Q: The target is a beta-lactamase-related domain-containing protein from Methylovulum psychrotolerans, or possibly one domain of it: MVHHISRTRGPGGVARDFFWYISSDKPIIQKISSDRNADGRLYIGNNWANQGKRCFTKDEISAALYWLLGRFGGADFPLANNVEQLRNGTERNGFGVALYKLNPNTYYAQGSSYLGVVLEHFGILIFVPTAPTIAWRFAEPYATSITERVNEYFKTGK

The starting design is a minibinder of 70 residues: SKLWQMLLLLAIFVMGVKDNGDVNKAQRAIIEKKIKEIEEEVDEDTDKRFKEDLEETKKQADELFKPLNQ

The two are predicted to dock like this:
């Protein structure tokens, strides 16, 4: 199991370190451990204690990406995961709203802060440092292979 | 369930394009490729509801991209 350490794109003092890994089929070490999350999912944690992890399947990630690709194409899209604005339906279209459409839970939608950075590692998204708010764009906005790219990373666990 | 997942992703993409409103030929090409992939997996034993939902999705896509037919 390969663990990654990354940092959210929050401005200044709101940026946070987090770790993440894909629970793929499975080195022998993982089978020996008490880790019951060996299930082919992306796990994201924001502390080194083994609590509070978020979990995303490859299918959930692909669904969110396809909605964003249809909605924005090659244009920038914002993080857009404000809790109050998600709940009252006033948040602008963006990654948070894409997740909220899949599961209308604000904790789930706030996972976009982490997923955006993970998807930079996958080479699917590019961070837009000049945007007025946290934003990304697709690296290859007219590629037809997003699902295959996601599946490839989940298969290798890298 | 693979077919239902493929159709779900297609429908989700179409919903994103619809919300955008600014359609182009690259979006159409993505949809056409996805429809082809789905139709290669469909056979005579495939659930009738699936086939009906697929045709409705194709109809919605055709309406979305109608401005490109000029």
């Amino acid at each position: 199991m390969v663990h990654h350490i990354s940092r959210t794109r929050g401005p200044g003092g709101v940026a946070r370190d987090f770790f993440w890994y894909i629970s793929s089929d499975k080195p022998i070490i993982q089978k020996i451990s008490s880790d019951r999350n060996a299930d082919g999912r992306l796990y994201i944690g924001n502390n080194w204690a083994n609590q509070g992890k978020r979990c995303f399947t490859k299918d959930e990630i692909s669904a969110a990406l396809y909605w964003l690709l249809g909605r924005f194409g090659g244009a920038d899209f914002p993080l857009a995961n404000n809790v109050e604005q998600l709940r009252n339906g006033t948040e602008r279209n963006g990654f948070g709203v894409a997740l909220y459409k899949l599961n209308p839970n604000t904790y789930y939608a706030q996972g976009s802060s982490y997923l955006g950075v993970v998807l930079e590692h996958f080479g699917i998204l590019i961070f837009v440092p000049t945007a007025p708010t946290i934003a990304w764009r697709f690296a290859e906005p007219y590629a037809t292979s997003i699902t295959e790219r996601v599946n490839e990373y989940f298969k290798t666990g890298k | 369930s693979k077919l239902w997942q493929m159709l779900l992703l297609l429908a989700i993409f179409v919903m994103g394009v619809k919300d955008n409103g600014d359609v182009n030929k690259a979006q159409r090409a993505i949809i056409e490729k996805k429809i082809k992939e789905i139709e290669e997996e469909v056979d005579e034993d495939t659930d009738k509801r699936f086939k009906e939902d697929l045709e409705e999705t194709k109809k919605q896509a055709d309406e979305l991209f109608k401005p490109l037919n000029q």

How does it sit on the target?

A: The structures are computed rather than measured, and so is every verdict on whether an edit strengthens binding, weakens it or leaves it alone.

The binder's first helix lies along a target helix. Binder Q5 hydrogen-bonds to target D59, while binder L9, I12, F13 and V17 cover the target's S62, A63, Y66, W67, L69 and G70. Farther along, binder G16, D19 and N20 gather around target R71. From the second helix, binder A26, I30, K33 and K34 reach target Y142, T144 and Y66.

Q: What does Q5D do to the starting design?

A: It is expected to hurt. Binder Q5 hydrogen-bonds to target D59, but with aspartate there the binder has no reliable modelled placement. Two negative carboxylates would face each other, so repulsion is a likely cause. The starting sequence remains the working design.

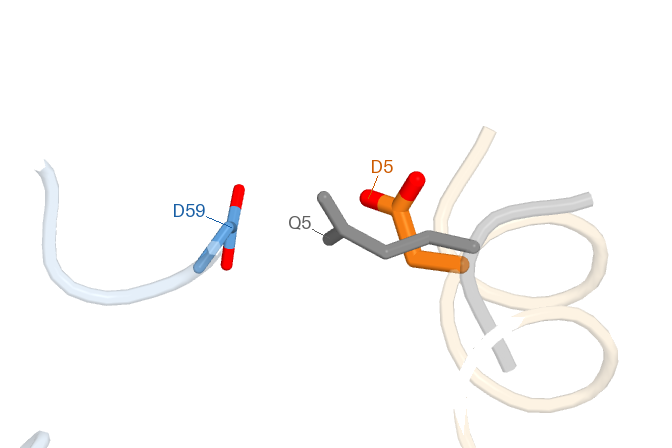
Q5D beside target D59, with the old side chain in gray, the new one in orange and target residues in blue. The close-ups each come from a single predicted structure, whose polar contacts are dashed; some don't hold up in repeat predictions, and the text doesn't count them.

Q: And N20A?

A: That gives a better predicted binder. In the first helix, binder N20 leans on target R71 and hydrogen-bonds to its backbone. Alanine keeps only the touch. The backbone bond from binder G16 to R71 also goes, while binder I12 gains contact with target Y66. Losing hydrogen bonds hardly explains a gain, but alanine favors helices and may fit this spot more easily. N20A enters the working design.

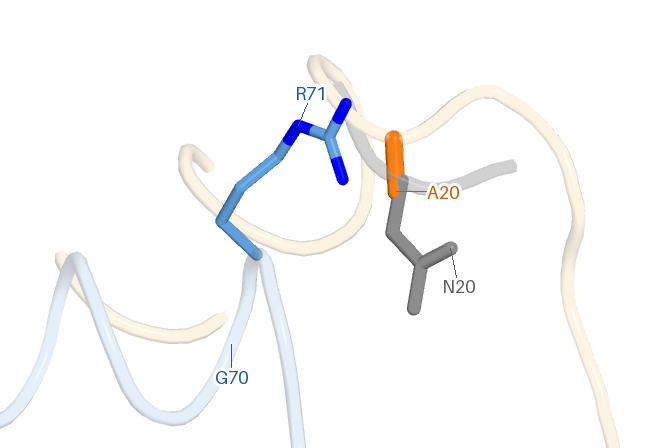
N20A with target G70 and R71.

Q: What about D19Q+E37D?

A: The pair is expected to hurt badly, and no dependable complex emerges. Binder D19 forms a salt bridge with target R71 and a hydrogen bond with target N93, whereas binder E37, in the second helix, only grazes target T144. Removing the charge beside R71 is a plausible cause, though the two edits cannot be separated. Neither is kept.

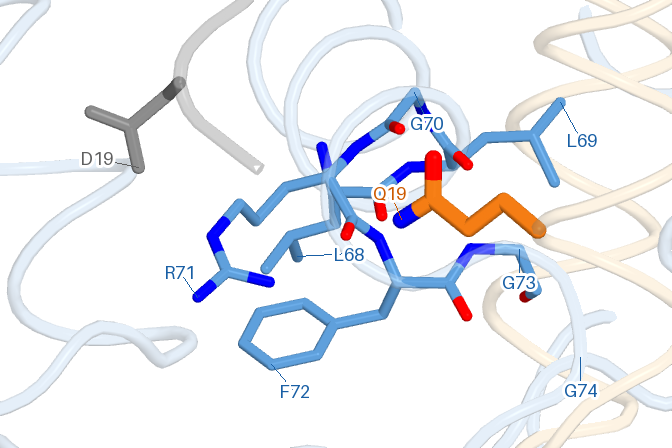
D19Q laid onto the earlier design's pose, near target G70, R71 and F72.

Q: How does I30Q fare?

A: It makes a much poorer predicted binder and is dropped. Binder I30, in the second helix, rests against the aromatic side chain of target Y142. With glutamine the binding arrangement becomes uncertain, perhaps because a polar amide is a weak substitute for hydrocarbon against that ring.

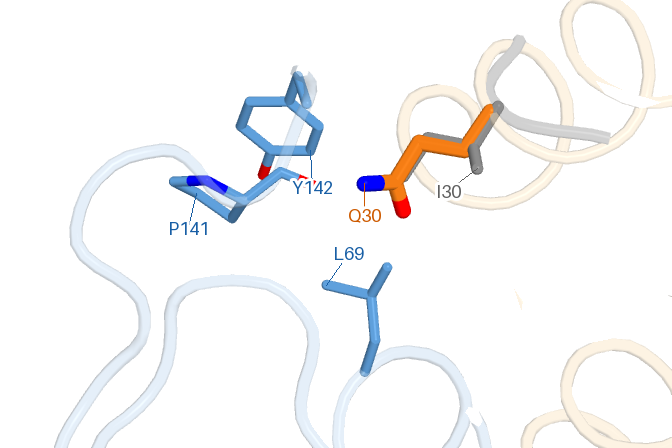
I30Q superimposed on the earlier pose, with target L69, P141 and Y142.

Q: What happens with F13S?

A: A large loss of binding is predicted. Binder F13 spans target Y66, L69 and G70 from the middle of the first helix. Glycine has no side chain, so it leaves room for a broad ring to lie close to the target helix. Small, polar serine probably leaves that patch uncovered, and the variant finds no convincing position. F13 stays.

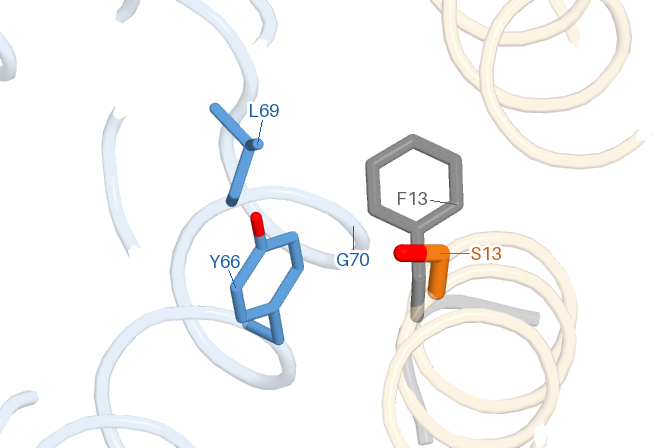
F13S placed on the earlier pose, facing target Y66, L69 and G70.

Q: And F13K+K33Y?

A: This is also a far poorer predicted binder, with no trustworthy docking, so both edits are discarded. Lysine puts a charge where the binder's ring covered that largely nonpolar patch, and tyrosine replaces binder K33 against target T144. The serine result makes the loss of F13 the natural suspect, but K33Y may contribute.

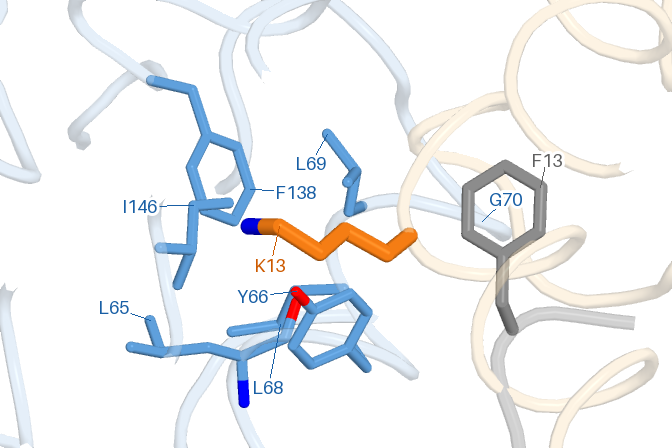
F13K overlaid on the earlier pose, among target residues including Y66, L69 and G70.

Q: What comes of I30V+E37D?

A: Together they are expected to hurt greatly. Each shortens a second-helix side chain by one carbon, at binder I30 against target Y142 and at binder E37 near target T144, and the complex is no longer modelled with confidence. Valine may fall short of the ring, but E37D never appears alone, so the cause stays open. The working design still carries only N20A.

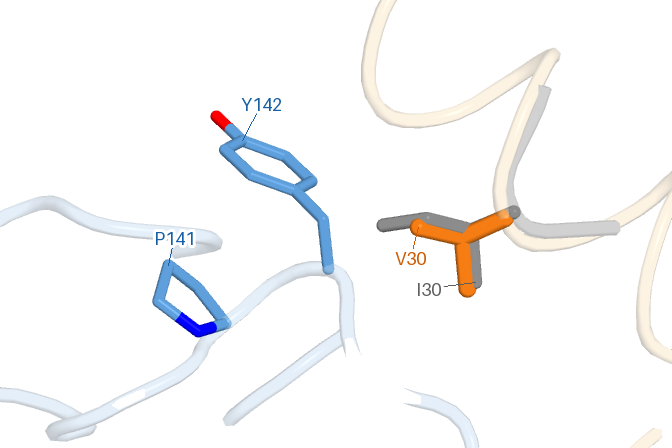
I30V set on the earlier pose, next to target P141 and Y142.

Q: What does I12M do?

A: It yields a much better predicted binder. In the first helix, binder I12 touches target A63, Y66 and W67. Methionine keeps A63 and W67, gives up Y66 and reaches target L102. Its longer, unbranched chain seems to fit farther into this hydrophobic hollow. Binder L8 also meets target A63 and binder Q5 settles against target D59, while binder K33 leaves target T144. I12M is carried forward.

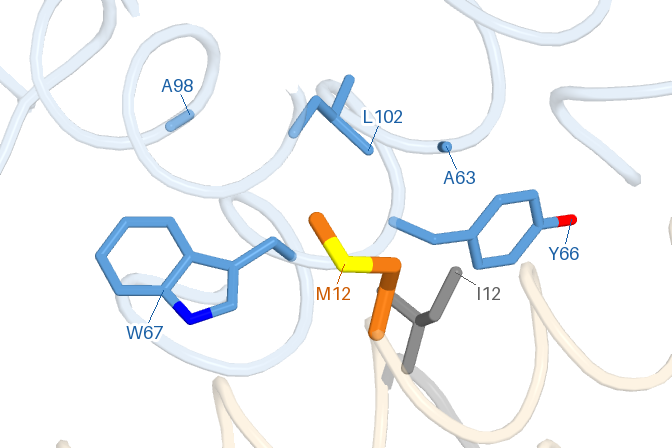
I12M amid target A63, Y66, W67, A98 and L102.

Q: How about D19E?

A: Predicted binding is about the same. Glutamate keeps the hydrogen bond to target N93 but trades aspartate's contact and salt bridge with target R71 for contact with target W67. The backbone bond between binder G16 and R71 returns. These shifts may offset one another, and the working design keeps D19.

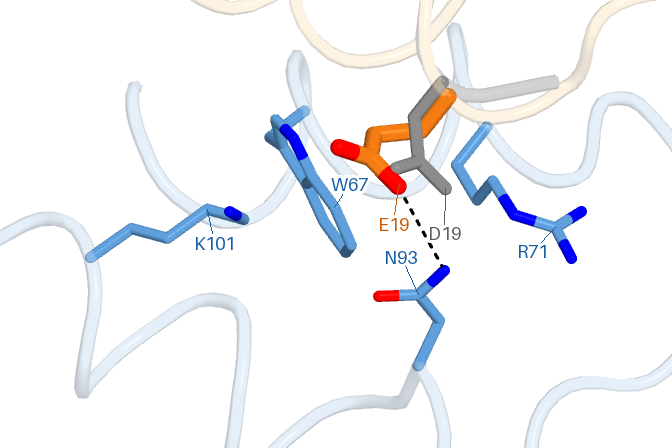
D19E with target W67, R71, N93 and K101.

Q: And D19T?

A: That is expected to hurt. Threonine touches target W67 and R71, and binder K33 regains target T144, but the salt bridge and the bond to target N93 are gone. Unlike glutamate, threonine gives up the negative charge, and its branching suits a helix less well. Either could matter, and the edit is not taken.

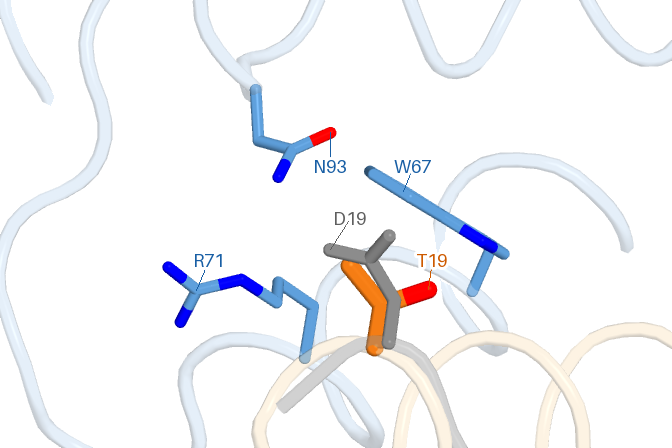
D19T near target W67, R71 and N93.

Q: What is the effect of Q5S+V17I?

A: The pair is expected to help. In the working design, binder Q5 touches target D59 without a hydrogen bond, and serine's short hydroxyl supplies one. At binder position 17, isoleucine lies over target G70 as valine did, with a little more nonpolar surface. Binder G16 also recovers its backbone bond to target R71. The credit cannot be divided between the edits, and both join the working design.

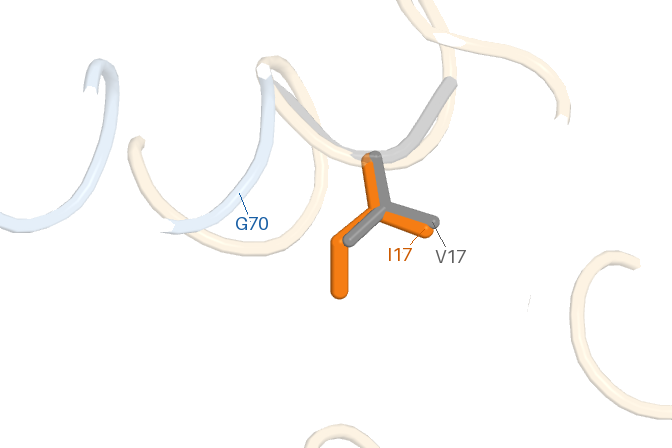
V17I against target G70.

Q: What does D19E do in this background?

A: It again leaves predicted binding essentially unchanged. Glutamate touches target W67, this time with neither the salt bridge to target R71 nor the bond to target N93. Those particular bonds therefore look dispensable, and a negative charge in the neighborhood may be enough. D19 is retained.

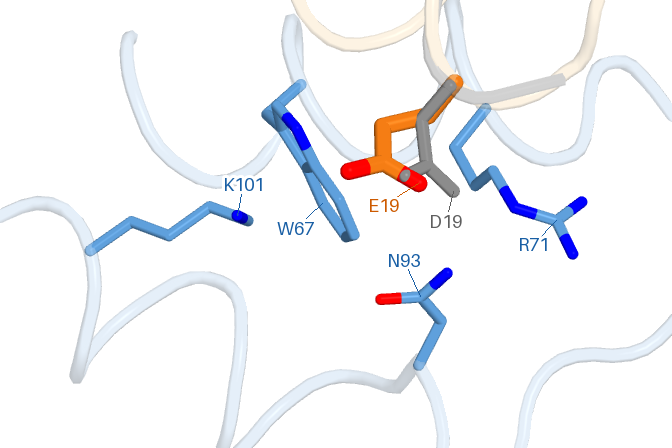
D19E shown with target W67, R71, N93 and K101.

Q: And M12I?

A: The reversal makes a far poorer predicted binder. Binder M12 contacts target A63, W67 and L102, and with isoleucine back there is no credible fit. This supports the idea that methionine's reach matters, although the contacts don't explain why earlier designs with isoleucine could still dock. M12 stays.

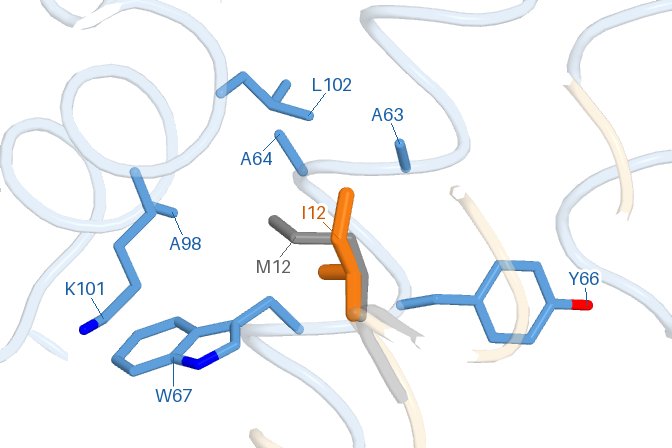
M12I mapped onto the earlier pose, with target residues including A63, W67 and L102.

Q: What about N24T?

A: It is expected to hurt severely, leaving the binder's placement unresolved. Binder N24 sits in the loop between the first two helices and only brushes target Y142, so contacts do not account for this. Asparagine can adopt backbone shapes that threonine resists, and the loop may need one. The edit is set aside.

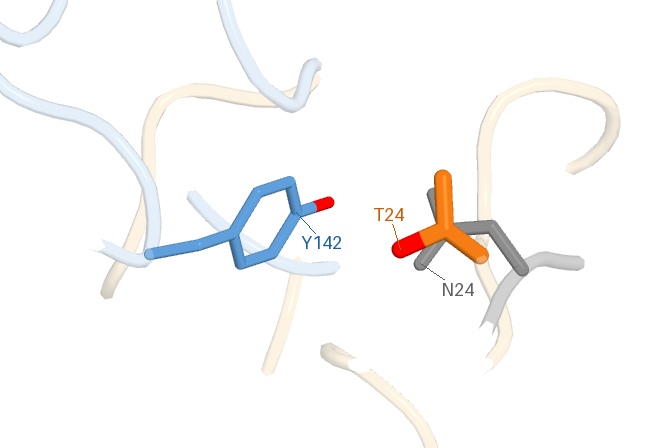
N24T laid over the earlier pose, beside target Y142.

Q: How does M15R fare?

A: It makes no real difference to predicted binding. At this first-helix position, methionine and arginine both just skim target W67. The side chain probably lies at the rim of the interface, where a charge can stay in water. The working design keeps M15.

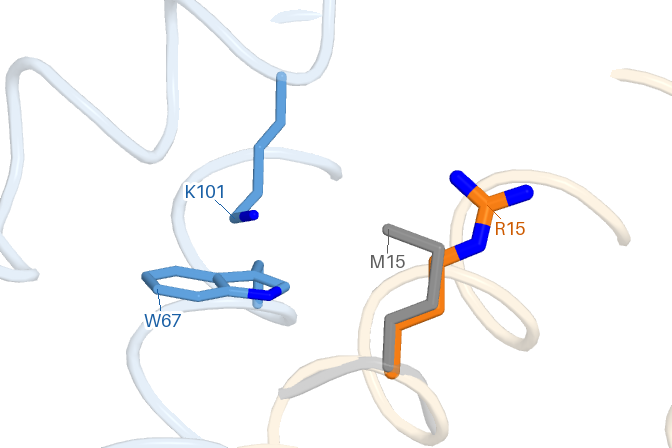
M15R with target W67 and K101.

Q: And I17G+A20R?

A: That is a much poorer predicted binder, without a well-defined complex. Glycine removes the binder side chain covering target G70 and tends to loosen a helix. Arginine puts bulk and positive charge where binder A20 meets target R71, itself positive. Either could be responsible, and neither is adopted.

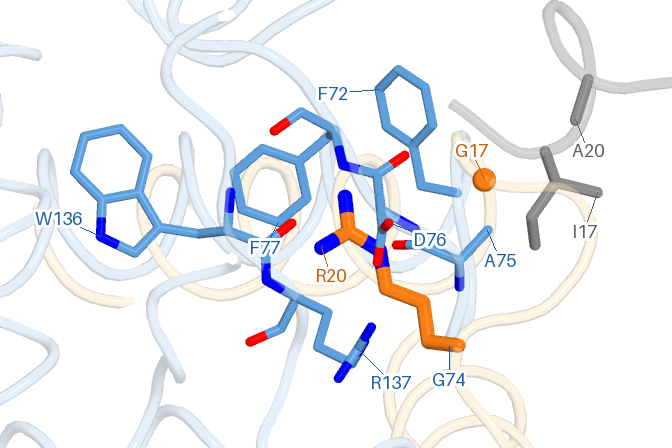
I17G+A20R positioned on the earlier pose, near target residues including F72, G74, D76 and W136.

Q: Which design comes out best overall?

A: The one carrying Q5S+I12M+V17I+N20A, a far better predicted binder than the start, with a confidently modelled interface: SKLWSMLLLLAMFVMGIKDAGDVNKAQRAIIEKKIKEIEEEVDEDTDKRFKEDLEETKKQADELFKPLNQ

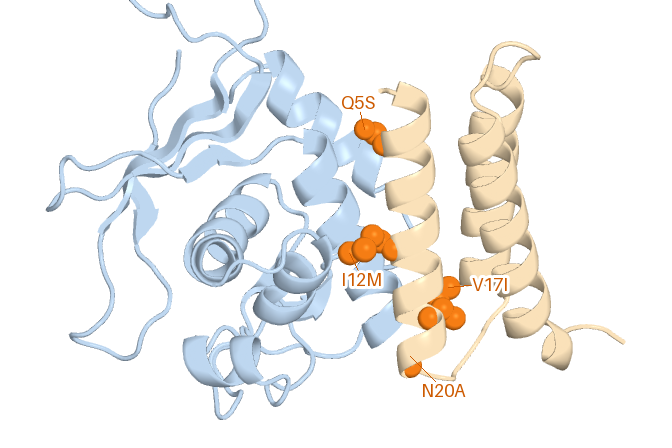
The whole final complex, with the target in pale blue, the binder in pale orange and side chains that differ from the start as orange spheres.

Q: What does this target want from a binder?

A: The predictions favor a helix with a hydrophobic face. Binder position 12 does best with flexible methionine reaching target A63, W67 and L102, and position 13 with a large ring over target Y66, L69 and G70. Binder L8, L9 and I17 extend that face. From the second helix, nonpolar isoleucine at position 30 is favored against target Y142.

At the edges, the predictions favor a neutral hydrogen-bond donor at binder position 5 for target D59, with serine supported only alongside I17. Near target R71, they favor an acidic residue at binder position 19 and small alanine at 20. Position 15 tolerates arginine.

They argue against an acid facing target D59, a return to isoleucine at binder position 12, polar replacements at 13 or 30, and threonine at 19 or in place of the loop's N24. Glycine at 17 with arginine at 20 is also disfavored as a pair.